Scientist: The target is a B30.2/SPRY domain-containing protein from Percomorphaceae.

Target sequence: ILCCFGMTGHTRLHEMFNSYQLTIDPNTVYKWIQLSDSNREVMRLNAQQPYPDHPERFDRPQLLCTDGLTGPCYWEVEWSGYVSIAVSYKGIKRRGHSDDCLFGLNSQSWSLDCSYSYSVLHNNTETFIPKDVVSNRVAVYVDHPAGTLSFYNIFLDSLIHLHTFNTTFTEPLYPGFGVWSHNSSILDIEQL

Starting minibinder: MLTLEEAAERARKKYPEITGLKPTPDGKLLEGRSASGRRVYLDPAFADDEDNFRHAFARVSDL

Co-folded model of the target and the binder:
Amino acid sequence: ILCCFGMTGHTRLHEMFNSYQLTIDPNTVYKWIQLSDSNREVMRLNAQQPYPDHPERFDRPQLLCTDGLTGPCYWEVEWSGYVSIAVSYKGIKRRGHSDDCLFGLNSQSWSLDCSYSYSVLHNNTETFIPKDVVSNRVAVYVDHPAGTLSFYNIFLDSLIHLHTFNTTFTEPLYPGFGVWSHNSSILDIEQL
Amino acid sequence: MLTLEEAAERARKKYPEITGLKPTPDGKLLEGRSASGRRVYLDPAFADDEDNFRHAFARVSDL
Repeated sequence: ILCCFGMTGHTRLHEMFNSYQLTIDPNTVYKWIQLSDSNREVMRLNAQQPYPDHPERFDRPQLLCTDGLTGPCYWEVEWSGYVSIAVSYKGIKRRGHSDDCLFGLNSQSWSLDCSYSYSVLHNNTETFIPKDVVSNRVAVYVDHPAGTLSFYNIFLDSLIHLHTFNTTFTEPLYPGFGVWSHNSSILDIEQL
Repeated sequence: MLTLEEAAERARKKYPEITGLKPTPDGKLLEGRSASGRRVYLDPAFADDEDNFRHAFARVSDL
């Protein structure tokens, strides 16, 4: 398994690691999320997209990426609106009236929720992050062997630490996104 | 598109279990609490369509 390699700490990070380029799995994308032609941008719309039915497609405004991560990996995204930036095990439920299908509301997934403020969610526990939202750019660092998942706000080439989850990861982790309000969007930031 | 107040009135009528609806600090959505006490959001952009009104709520599993 090959993963993008990154470290915490803003000076060493940009010197040592490139942002991993995410690939969105179009079979998982909620039918009211527009996926761009490049597969690198998603936007929540009030217009149903012509996606075929698929057992892996979420019936909530969410999606997963194609690659399951098992090593240290770093990526950056730009967000707008009300979003979740998440990682999840592949077996997260796709449909139904249950917390089991929403990022951060179950034991399968971890989320940074971004809007006018930050909060993190895992296993249906929400923790508010007392940090200002200073930009719409977020970095994620997973160290799967070490069991750490860290979120940062990127501002003026600096990484501002938001939160680190410490746990044991037992399955590959798939990047995922939720786009909750109209015109909320996620754009995968290109490598430098 | 409905105003925040119009969307809130529709939500209170249709889903009385959602409580405490008030504007978010940025004034863009409404936020409130589900029956289980979880924070939920209501986007008025999705609140015009009676057939899809339950989809106007974000982060909610039980509507």

All structures and binding outcomes here are computed rather than measured.

Is the binder with D43→T, R59→M and S61→W predicted to be stronger?

Colleague: No, far weaker, with no reliable placement on the target. Originally, binder R59 forms a salt bridge with target D113, hydrogen-bonds to S84 and the F103 backbone, and lies against W180. Binder D43 and S61 hydrogen-bond to the target's H182 backbone and D99, respectively. Losing several polar anchors probably hurts, though no single substitution can be blamed.

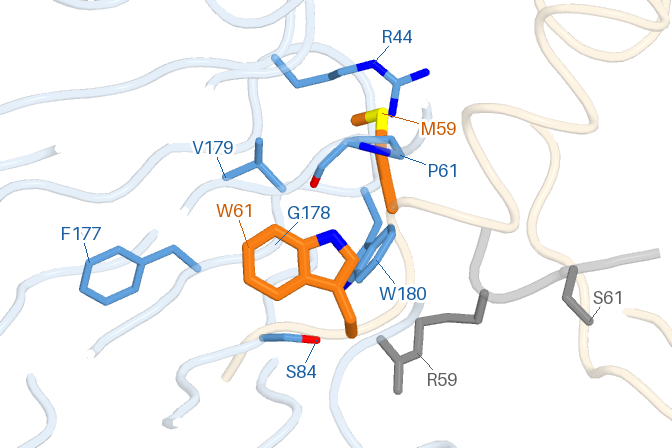
S61→W and R59→M, overlaid on the earlier pose near target S84 and W180, with old side chains gray, new ones orange and target residues blue. Only one of the repeated predictions is pictured each time, with dashes for its possible hydrogen bonds; the text follows the consensus of the predictions, so the two can differ.

Scientist: Weaker or stronger in the prediction: the binder with E31→G and R59→L?

Colleague: Much weaker, again without a dependable pose. Glycine cannot keep binder E31's hydrogen bond to target Y116 and may destabilize its strand, while leucine cannot pair with target D113.

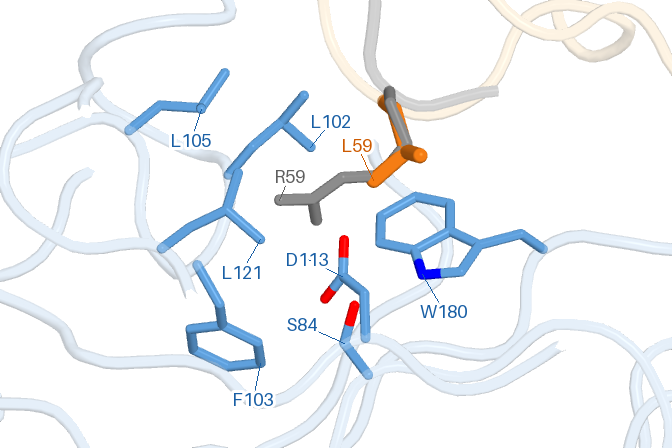
R59→L near target F103, D113 and W180.

Scientist: Is predicted binding impaired by Y41→F and H55→E?

Colleague: Not at all; it's enhanced, and this variant becomes the current lead. Binder strand position 41 rests against target Y82 with either ring, so its hydroxyl seems dispensable. In a binder loop, H55 only grazes the target, whereas E55 hydrogen-bonds to target Y30. Either substitution could supply the gain.

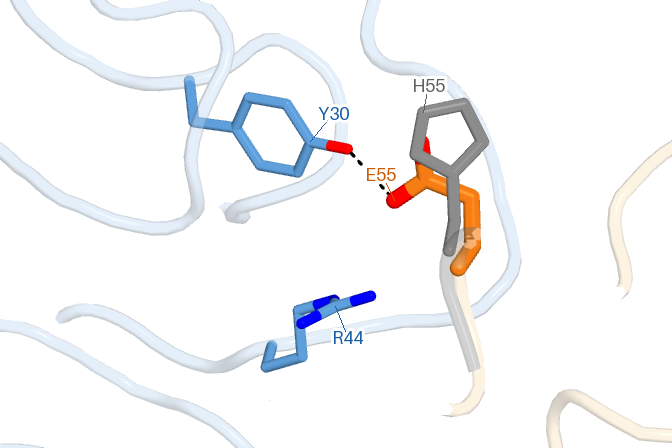
H55→E near target Y30 and R44.

Scientist: Does the variant with R38→E, R39→H and E55→Q hold on more tightly?

Colleague: Seemingly not; its predicted grip loosens drastically, and its placement is uncertain. The binder's strand arginines 38 and 39 form salt bridges with target D99 and E126. Glutamate would likely repel D99, and histidine is shorter and mostly neutral. The effect of neutralizing E55 can't be separated out.

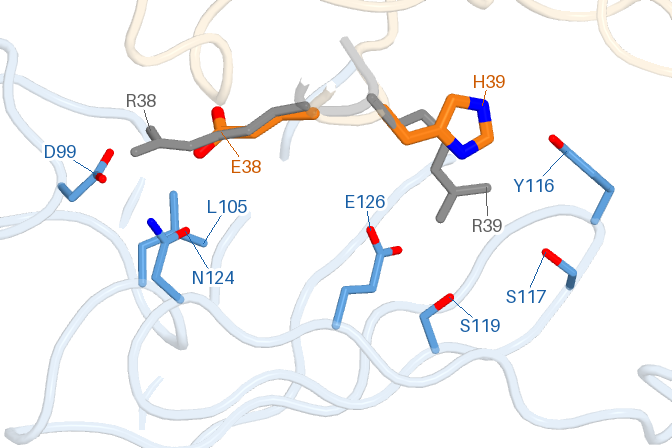
R38→E and R39→H near target D99, Y116 and E126.

Scientist: Which way should T24→L, D43→Y and R59→I shift affinity?

Colleague: Downward; predicted affinity drops steeply, and no trustworthy pose emerges. These three binder loop residues normally make polar contacts with target Y82, H182 and D113, respectively, which the more hydrophobic replacements probably cannot reproduce.

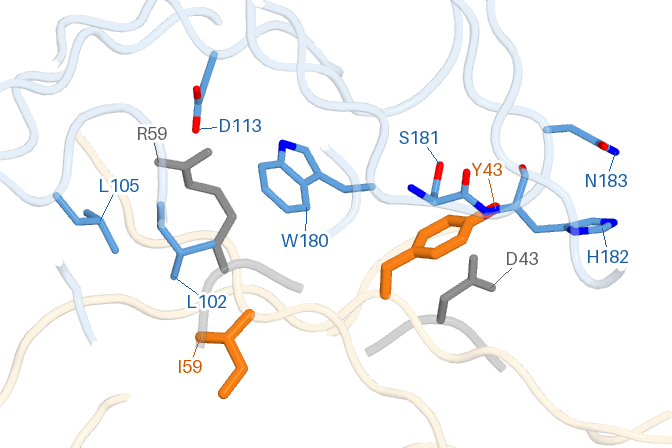
R59→I and D43→Y, overlaid on the earlier pose near target D113, W180 and H182.

Scientist: Is the variant with R39→N and R59→V expected to be a stronger binder?

Colleague: No, a far weaker one. Binder N39 hardly reaches target E126 and drops the hydrogen bond to Y116. Binder V59 keeps only the contact with target W180. Two salt bridges vanish together, which plausibly explains the size of the loss.

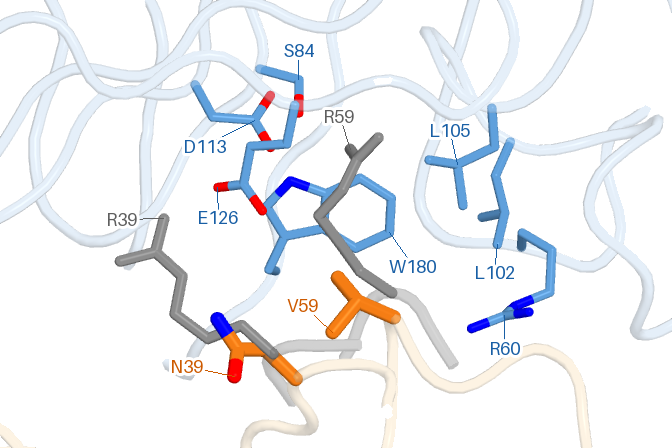
R59→V and R39→N near target D113, E126 and W180.

Scientist: Is the binder with V40→I modelled as weaker or stronger?

Colleague: Neither, so the current lead stays. This binder strand position has no lasting target contact with either side chain. A salt bridge appears between binder E55 and target R44, without evident benefit.

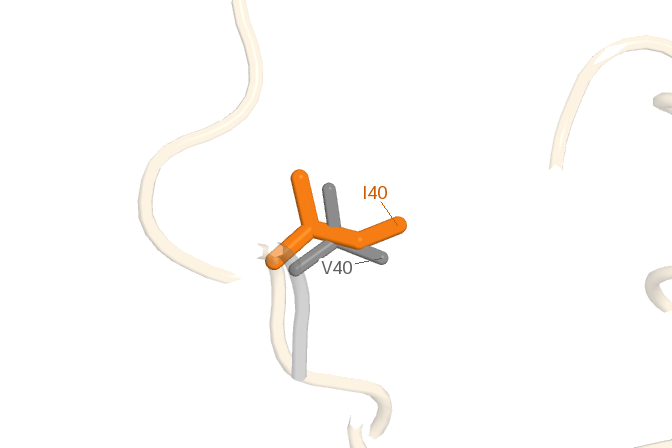
V40→I, with no target residue close enough to draw.

Scientist: Do D43→E and E55→D impair computed binding?

Colleague: Yes, it's impaired. Binder E43 still reaches the target's H182 backbone, while D55 trades the bond to target Y30 for a backbone hydrogen bond to R44. Binder A45 and F46 both lose touch with H182. The charges are unchanged, so side-chain length may matter.

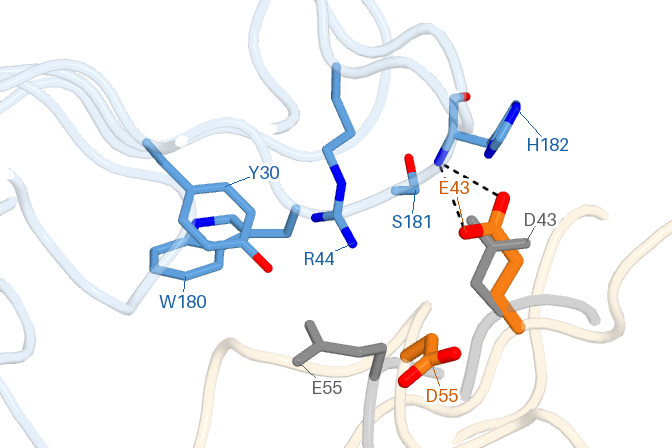
D43→E and E55→D near target Y30, R44 and H182.

Scientist: Does the variant with L29→A and F46→Y grip more tightly?

Colleague: Seemingly not; its predicted grip loosens. Binder Y46 adds contact with target W32 and a hydrogen bond to R44. However, A29 keeps only target Y82, losing S181, and binder R39 loses its bond to Y116. With both gains and losses, the contacts don't settle the cause.

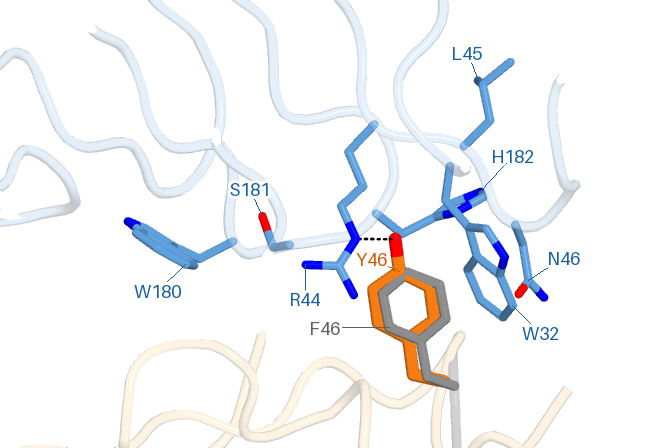
F46→Y near target W32, R44 and H182.

Scientist: Predict how K28→R, F46→L and R59→Q shift affinity.

Colleague: Downward; affinity likely drops sharply. Binder position 28 stays peripheral, and L46 exchanges target R44 for S181. Binder Q59 still touches target W180 but loses all of arginine's polar contacts, my main suspect among the three.

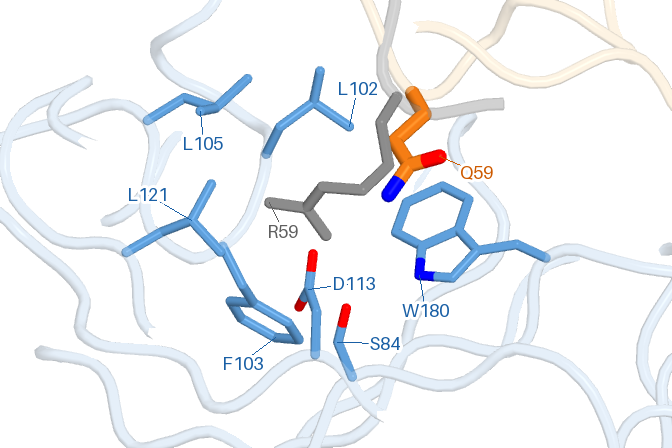
R59→Q near target S84, D113 and W180.

Scientist: Is the T24→L variant predicted to be a stronger binder?

Colleague: No, it's weaker. Leucine still meets target Y116 but lacks threonine's hydroxyl for bonding to Y82. Neighboring binder residues P25 and D26 lose contacts with Y116 and Y82, respectively, suggesting that T24 positions this loop against both tyrosines.

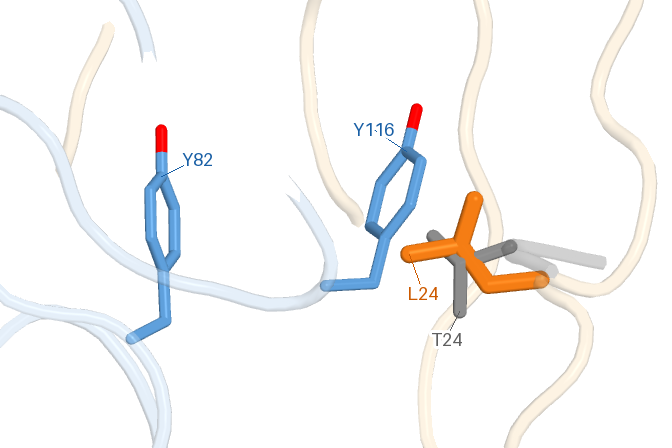
T24→L near target Y82 and Y116.

Scientist: Weaker or stronger, as computed: the binder with K28→E, A58→F and V60→N?

Colleague: Stronger, and it becomes the current lead. Binder A58 touches only target W180, whereas F58 spans Y82, W180 and S181. Binder E28 and N60 make little contact, and R59 gives up its bond to target S84. A ring filling that aromatic patch is the likeliest explanation, though it isn't tested alone.

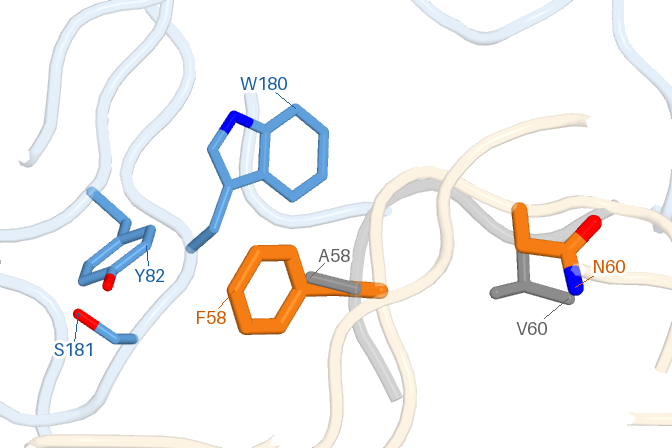
A58→F and V60→N, with target Y82, W180 and S181.

Scientist: Is predicted binding impaired by T24→W, A45→N and F46→S?

Colleague: Yes, severely, leaving no credible pose. Tryptophan removes binder T24's hydroxyl. Binder A45 and F46 normally nestle against target H182, with F46 also covering R44, N46 and S181, a surface that serine is probably too small to fill.

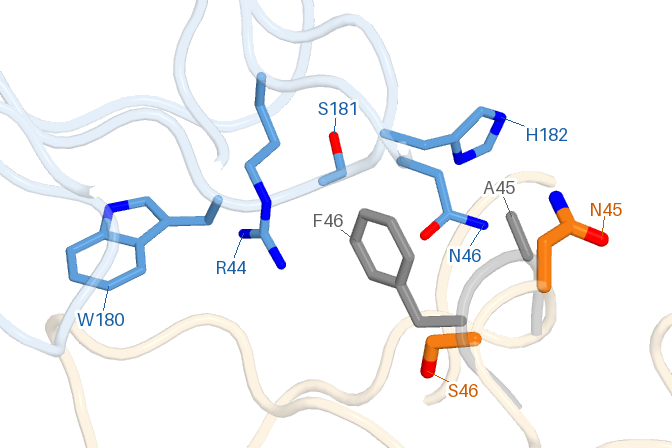
F46→S and A45→N, overlaid on the earlier pose near target R44, N46 and H182.

Scientist: Does the variant with F41→Y, R54→A and A56→S hold on more tightly?

Colleague: Seemingly not; its modelled grip slackens. Binder A54 loses arginine's contact with target H97, and position 56 stays off the interface. Binder Y41 still meets target Y82, but F58 no longer does, so the restored hydroxyl may disturb that cluster.

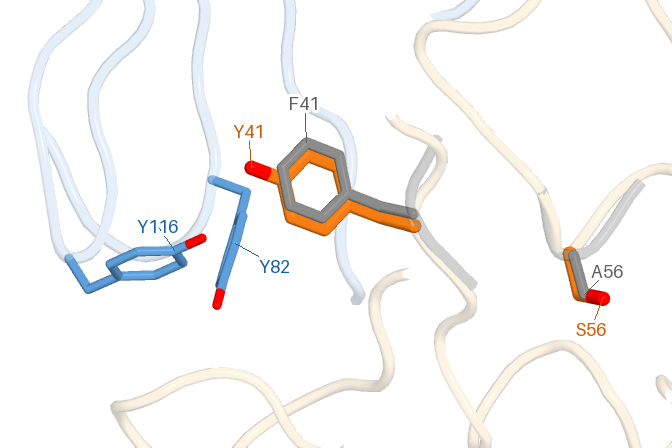
F41→Y and A56→S, with target Y82 and Y116.

Scientist: In which direction should L29→V move affinity?

Colleague: Upward; predicted affinity rises, making this the current lead. Valine keeps this binder loop's contact with target Y82 and gives up S181. Binder D26 regains packing against Y82, and A45 regains a backbone hydrogen bond to target N46. The smaller branched side chain may let its neighbors settle better.

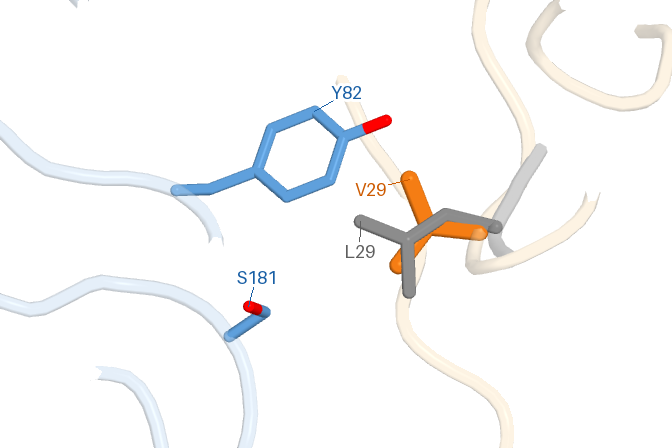
L29→V near target Y82 and S181.

Scientist: Is the R59→V variant expected to bind more strongly?

Colleague: No, more weakly. Valine retains target W180 but loses the D113 salt bridge and the F103 backbone bond. This isolates binder R59's contribution and suggests that hydrophobic contact alone is not enough there.

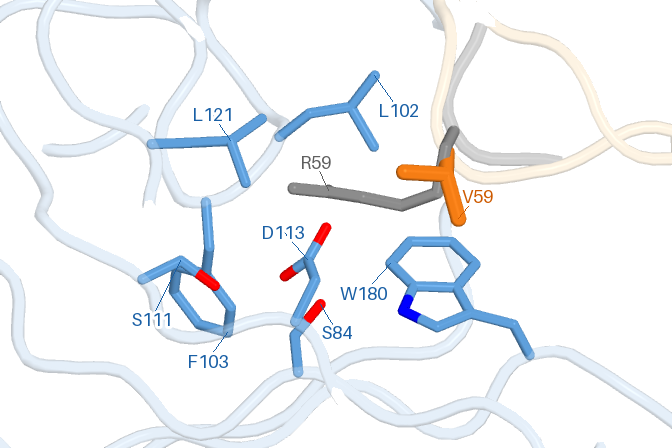
R59→V near target F103, D113 and W180.

Scientist: Which design comes out best overall?

Colleague: The one carrying K28→E, L29→V, Y41→F, H55→E, A58→F and V60→N. It has a confidently modelled interface and is predicted to bind far better than the start.

Final sequence: MLTLEEAAERARKKYPEITGLKPTPDGEVLEGRSASGRRVFLDPAFADDEDNFREAFFRNSDL

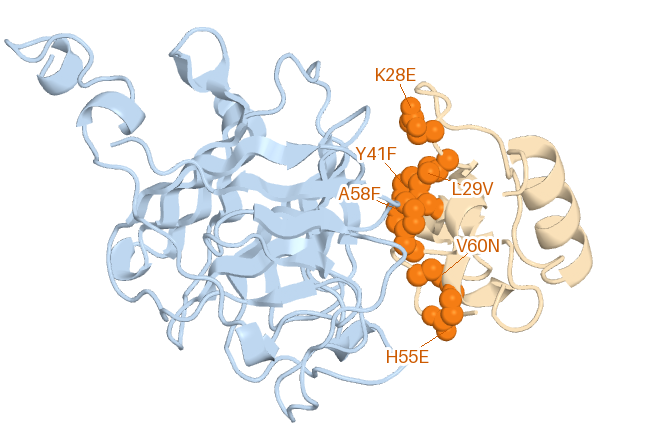
The final complex, with the target pale blue, the binder pale orange and side chains that differ from the start as orange spheres.

Scientist: So what does this target want from a binder?

Colleague: The predictions favor arginines at binder positions 59, 38 and 39, facing target D113, D99 and E126, with the most direct evidence for R59. Around target Y82, they favor a compact valine at 29 and, less certainly, phenylalanines at 41 and 58, the latter also reaching W180.

Binder T24, D26 and E31 supply hydrogen bonds to target Y82 and Y116, and S61 bonds to D99. Binder D43, A45 and F46 enclose target H182. Binder E55 is carried forward but has no steady contact in the final model.

The predictions argue against swapping the polar anchors for hydrophobic residues, removing the arginines' charges, or assuming that extra contacts mean tighter binding.